Client: A lone tyrosine sits among the helical residues of the site on my target, a DUF5339 domain-containing protein from Gammaproteobacteria.

The target sequence is: MKPLLLSLLLLPAVAFANPTKMADDYCDTFKDISIKAYDTKEPAEKIAKDAVASLNAKKFDFAKLEATEAQFTEGTIEVVNSLRDAKAEIGSRAEFQEGLTQIVAACKIQLTSALEEQKK

The starting minibinder is: QSERARSLMEMFLYFQVQQLLIILAARRGASREELEELLEELEELFEEFEEFMEERGEDNEEMRESFEDIIDEVEEEIEENE

How does the binder meet that tyrosine?

Consultant: Target Y26 touches M9, F12 and L13 on the binder's first helix, which forms most of the interface. All structures and outcomes here are computed, with each mutation's effect inferred from a modelled complex rather than measured. Mutations are always in the binder, and each design is compared with the parent sequence, the best so far.

Client: What does F12->L/E34->K/I70->Y do?

Consultant: It is predicted to destabilize the complex. F12 rests against target Y26, Q110 and L111, whereas the smaller leucine keeps only Y26. Positions 34 and 70 hardly engage the target. The binder shifts, and its Q16 and Q19 lose their hydrogen bonds to target Q110.

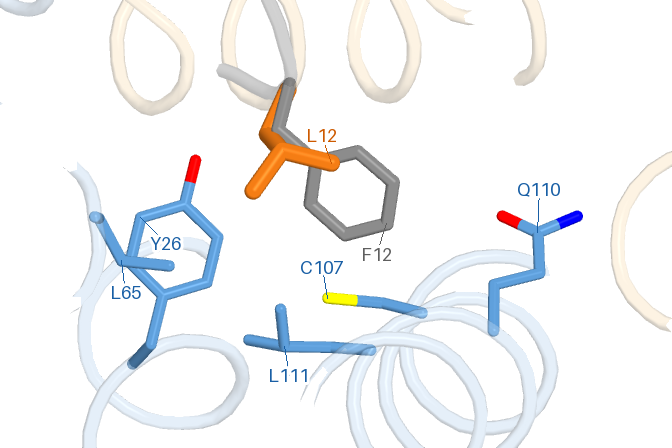
F12->L near target Y26, Q110 and L111, with the old side chain gray, the new one orange and target residues blue. These views use one predicted model apiece and draw its polar contacts as dashes; the text follows the consensus of the predictions, so the two can differ.

Client: And M9->E/F12->Y/V17->I?

Consultant: Computed binding goes down. E9 hydrogen-bonds to target Y26 but puts a charge among largely nonpolar neighbors. Y12 leaves target Y26 and Q110, while I17 keeps only V79 from valine's patch of target F30, V79, S82 and L83. Any of these could contribute.

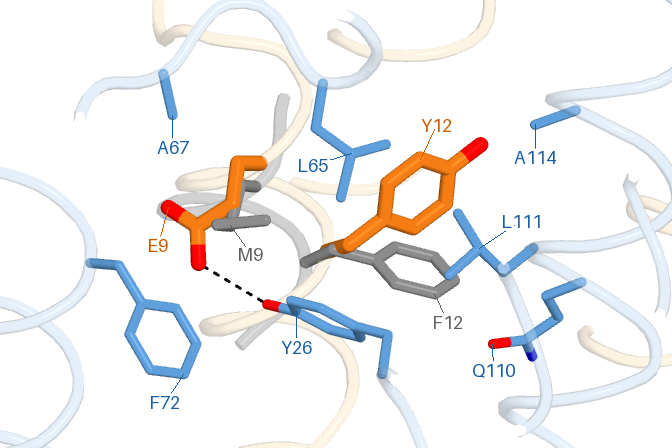
M9->E/F12->Y near target Y26, L65, F72 and L111.

Client: What about M9->G/E10->Q?

Consultant: This ranks higher and becomes the parent sequence. Glycine gives up methionine's nonpolar contacts, but keeps the backbone hydrogen bond to target Y26 and adds one with the backbone of L65. Q10 replaces a like-charge encounter with target E74 by a hydrogen bond. A closer backbone approach and less repulsion may both help.

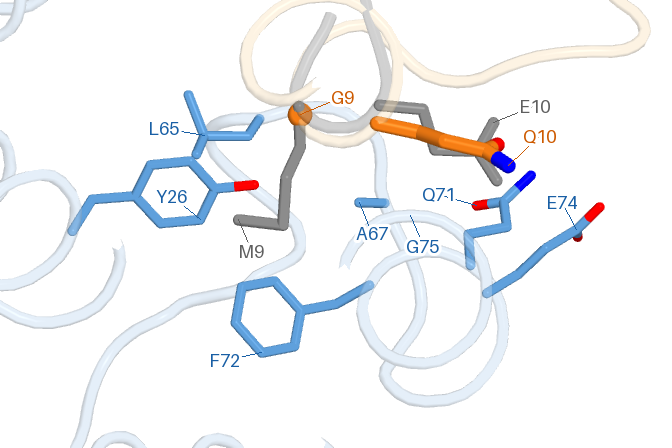
M9->G/E10->Q near target Y26, L65, Q71 and E74.

Client: How does F12->W/N60->L fare?

Consultant: It is predicted to impair binding. The larger ring reaches target A114 but loses Y26 and C107, both touched by F12 in the parent sequence. In a binder loop, leucine cannot reproduce N60's hydrogen bond to target S113.

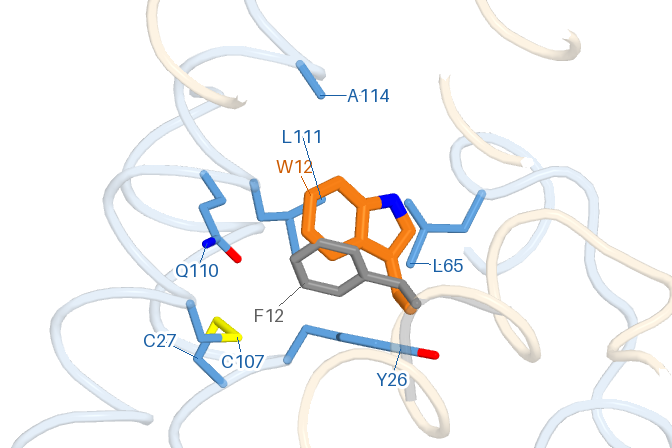
F12->W near target Y26, C107, L111 and A114.

Client: And E34->P/F67->H?

Consultant: The pair is predicted to be neutral, so the parent sequence stays. Proline removes a negative charge near target E89, but binder R28 also loses contact there. Either ring at 67 only grazes target Q110.

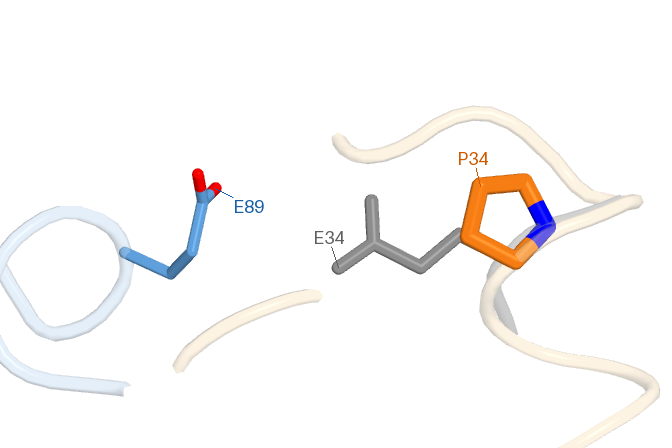
E34->P near target E89.

Client: What happens with F12->M/L20->V?

Consultant: Computed binding falls sharply, with no reliable placement of the binder. In the parent sequence, L20 nestles against target G99, L100 and I103. Shortening it while removing the ring at 12 plausibly weakens both nonpolar anchors.

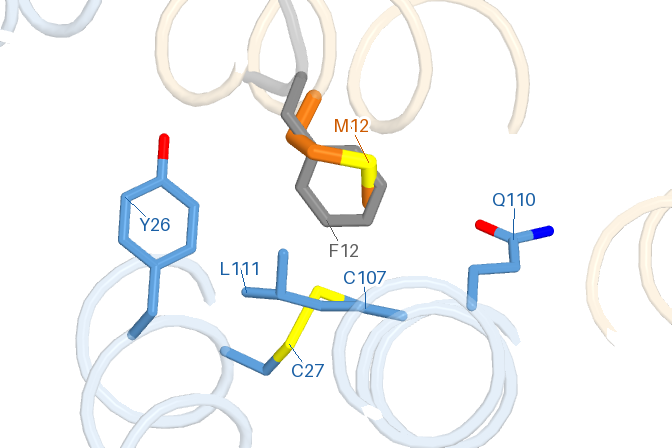
F12->M near target Y26, C107 and L111.

Client: And F12->L/Y14->N?

Consultant: It ranks far lower, and the binding mode is uncertain. Y14 normally lies against target G75 and E78. Both replacements are smaller and nonaromatic, so lost surface coverage is a possible cause.

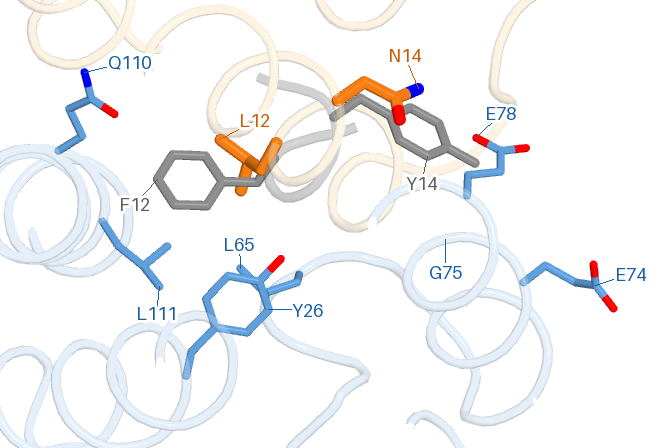
F12->L/Y14->N near target Y26, G75, E78 and L111.

Client: What of F12->I/L13->F?

Consultant: This is predicted to be strongly deleterious, leaving no trustworthy pose. L13 fits among target Y26, F30, F72 and G75, where a ring might crowd it. Isoleucine at 12 is still hydrophobic but lacks phenylalanine's flat face.

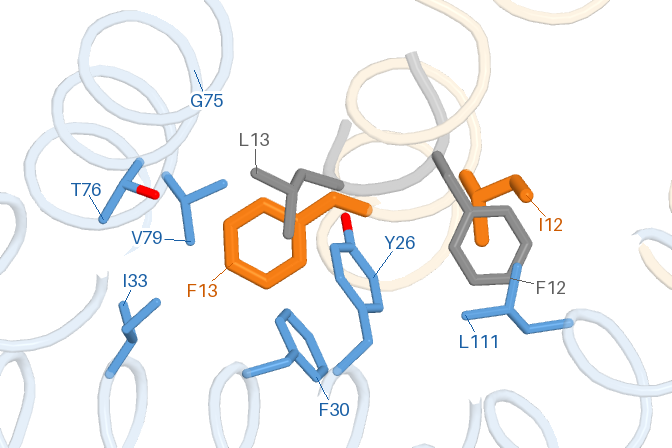
F12->I/L13->F near target Y26, F30, G75 and L111.

Client: How about A5->Y/V17->I/L20->Q?

Consultant: It is predicted to destabilize the complex greatly, and no dependable arrangement emerges. A5 has no lasting target contact, but V17 and L20 both face nonpolar surface. A polar amide beside target L100 and I103 could be costly, as could extra bulk at 17.

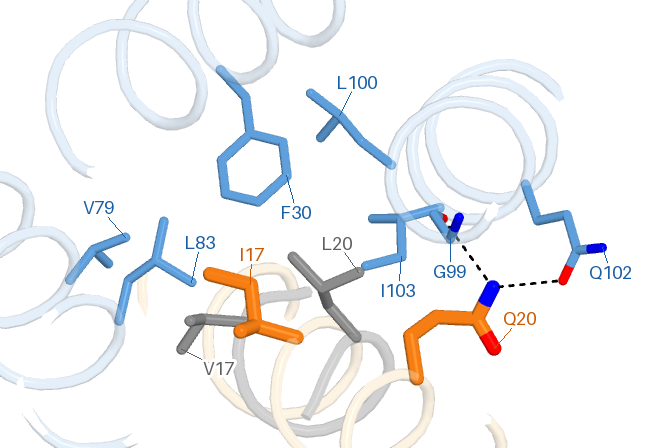
V17->I/L20->Q near target F30, V79, L100 and I103.

Client: And L20->Y/F49->A?

Consultant: Computed binding drops steeply, with the binder's position unresolved. Tyrosine may be too large for leucine's spot against target G99. F49 only brushes target A114, though removing its ring could disturb the binder's own fold.

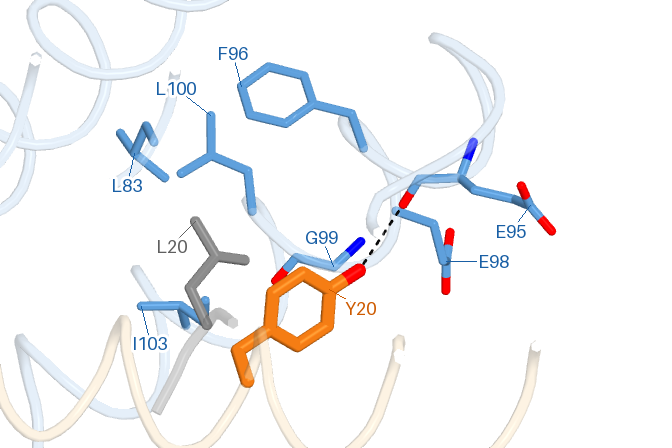
L20->Y near target G99, L100 and I103.

Client: What does Q10->L/Q16->L give?

Consultant: It ranks lower. L10 adds contact with target F72 and L16 with I103, but the glutamines' hydrogen bonds to target E74 and Q110 disappear, as does binder Q19's bond to Q110. The added nonpolar contact apparently does not compensate.

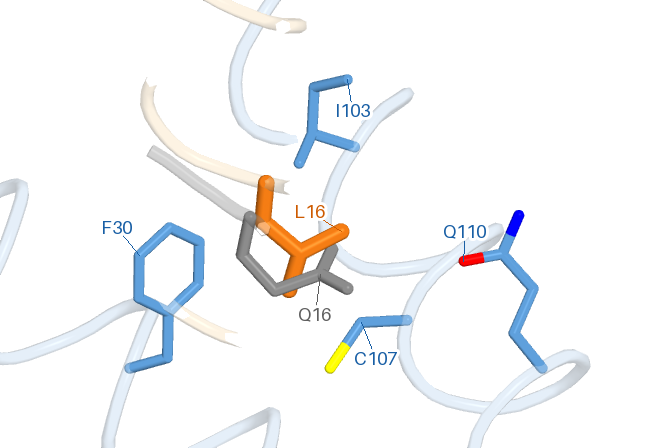
Q16->L near target F30, I103, C107 and Q110.

Client: And Y14->F/L24->F?

Consultant: The pair is predicted to impair binding severely. Without its hydroxyl, residue 14 leaves target G75 and only skims E78 and S82. F24 keeps leucine's contacts with target I90 and F96 and adds G99. These modest changes do not explain so large a drop.

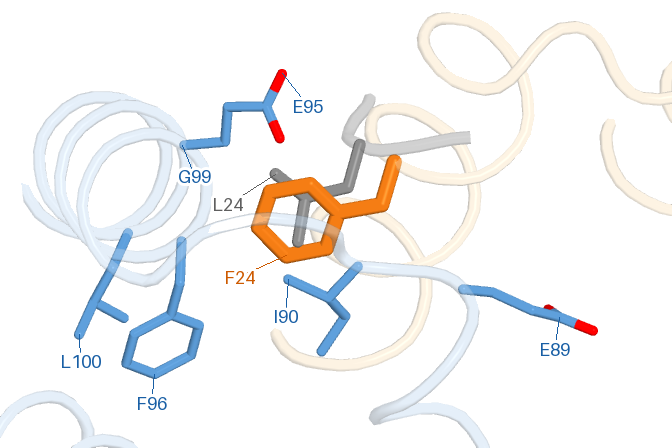
L24->F near target I90, F96 and G99.

Client: What about L20->W/N60->T/M63->Y?

Consultant: It ranks much lower and yields no credible pose. Tryptophan may overfill the space by target G99, L100 and I103. The other mutations alter residues touching target S113 and Q110, so the cause cannot be isolated.

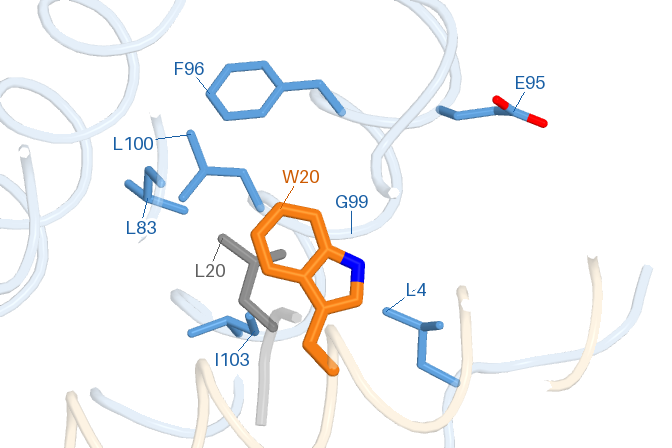
L20->W near target F96, G99, L100 and I103.

Client: And L38->M/E58->M?

Consultant: Computed binding goes up, and both mutations enter the parent sequence. Loop residue E58 lies against target E117 and Q118. Methionine keeps those neighbors and adds A114, though its hydrogen bond to Q118 and binder N60's to target S113 are lost. An uncharged side chain probably suits this partly acidic surface. Residue 38 makes no sustained target contact either way.

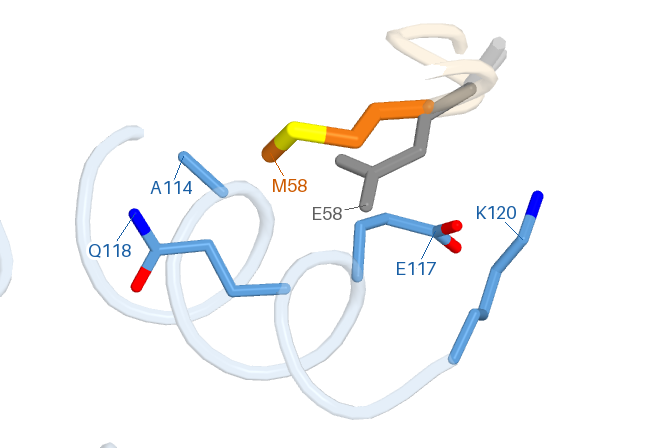
E58->M near target A114, E117 and Q118.

Client: How does G9->Q/Q19->R do?

Consultant: It is predicted to be highly deleterious. Q9 keeps glycine's backbone bonds and adds contacts with target Y26, L65, A67 and F72. However, R19 trades the hydrogen bond to target Q110 for contact with I103, and binder Q10 and L13 lose target E74 and F72, respectively. The new side chains may nudge the helix out of its favored seat.

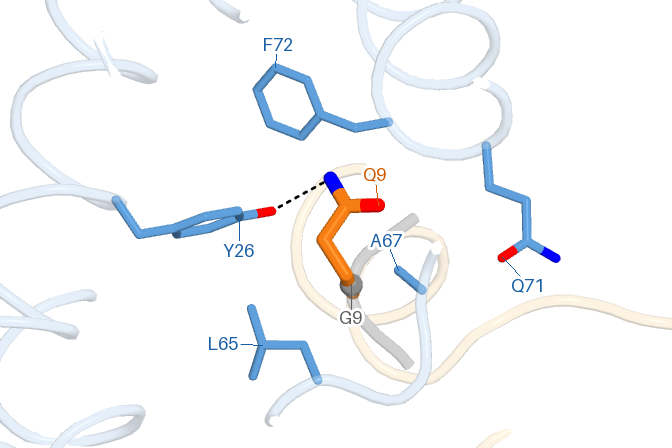
G9->Q near target Y26, L65, A67 and F72.

Client: And V17->L/M63->I?

Consultant: Computed binding goes down. L17 keeps target F30, V79 and L83 but loses S82, while I63 touches target Q110 as methionine does. The hydrogen bonds from binder Q10 to target E74 and binder Q19 to target Q110 vanish, which may matter more.

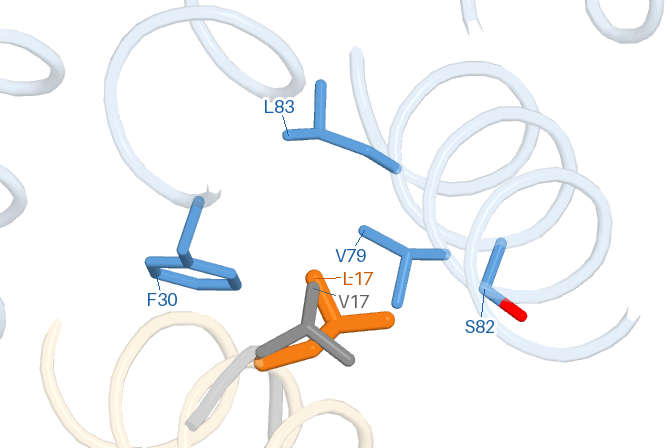
V17->L near target F30, V79, S82 and L83.

Client: What of A5->Y/S7->N/M53->L?

Consultant: This is predicted to stabilize the complex, and all three are carried forward. N7 adds target E66 to serine's contacts with A67 and Q71. Y5 has no persistent target contact, and L53 gives up A114. Nearby, binder G57 gains a backbone hydrogen bond with target Q118, and M58 moves from target E117 to L115. Better seating of that loop may contribute.

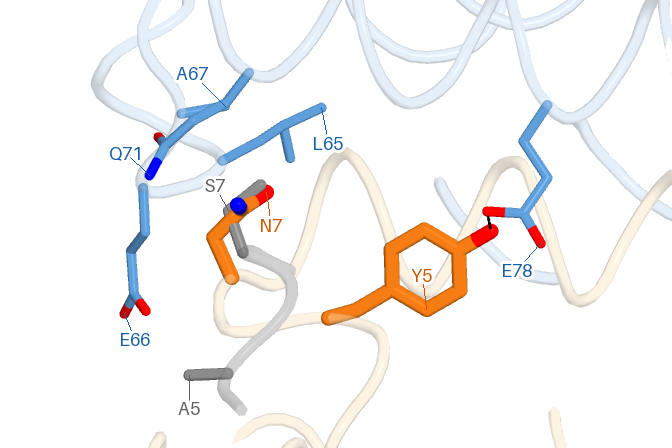
A5->Y/S7->N near target E66, A67 and Q71.

Client: And Q18->K/D59->P?

Consultant: It ranks lower. Neither position has more than a glancing target contact before or after. Binder G57 and N60 lose their hydrogen bonds to target Q118 and S113, suggesting that rigid proline reshapes the loop between them.

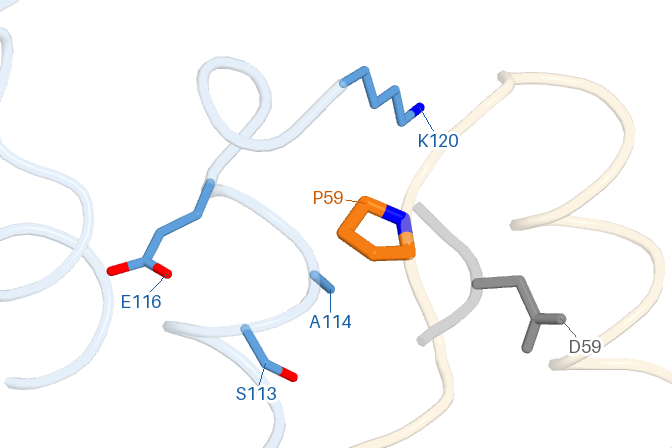
D59->P near target S113, A114 and K120.

Client: What does V17->L/E62->K/M63->V do?

Consultant: It is predicted to be neutral, so the parent sequence stands. L17 loses target F30 but keeps V79, S82 and L83. K62 retains target S113 without I109, and V63 still touches Q110. Leucine at 17 can therefore be tolerated in some combinations.

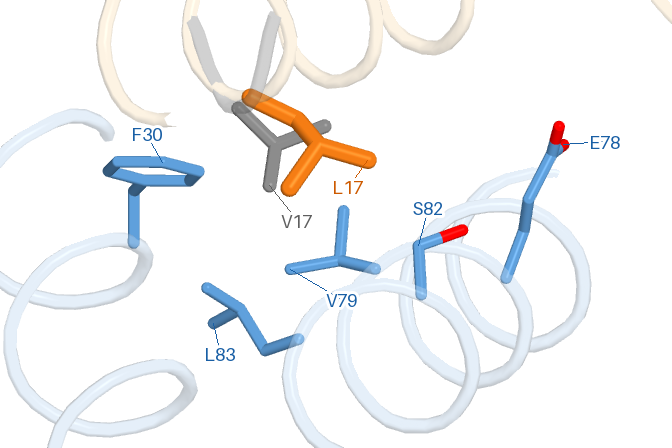
V17->L near target F30, V79, S82 and L83.

Client: Which design is best overall?

Consultant: The one carrying A5->Y/S7->N/M9->G/E10->Q/L38->M/M53->L/E58->M. It ranks far higher than the start, with a confidently predicted interface.

Its sequence is: QSERYRNLGQMFLYFQVQQLLIILAARRGASREELEEMLEELEELFEEFEEFLEERGMDNEEMRESFEDIIDEVEEEIEENE

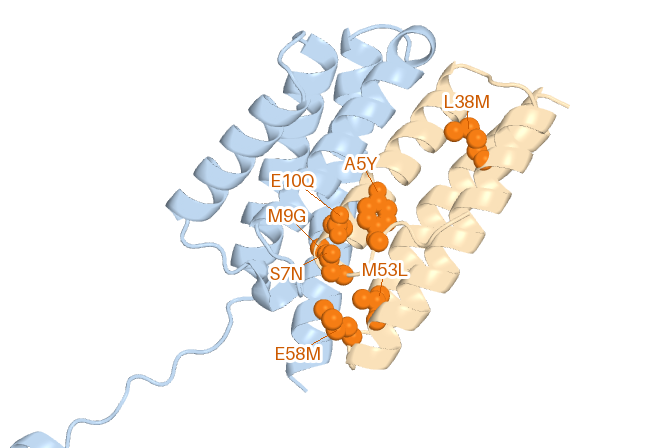
The final complex, with the target pale blue, the binder pale orange and side chains that differ from the start as orange spheres.

Client: So what does this target want from a binder?

Consultant: The predictions favor a helix with a closely fitted nonpolar face: binder F12 against target Y26, C107 and L111; L13 against F30 and F72; V17 against V79 and L83; L20 against G99, L100 and I103; and L24 against I90 and F96. Every design replacing F12 or L20 ranks lower, although mutations always come in groups, so individual effects remain inferences.

Around that face, they favor glycine at 9, whose backbone bonds to target Y26 and L65, and Y14 against target E78. Binder Q16, Q19 and S66 supply hydrogen bonds to target Q110, while R28 and R56 form salt bridges with target E89 and E66. Uncharged residues are favored at 10 and 58, near the target's acidic side chains, with glutamine at 10 and methionine at 58.

They argue against larger rings or shorter or polar replacements at the nonpolar anchors, against trading the Q110 hydrogen bonds for extra hydrophobic contact, and against proline in the loop at 59.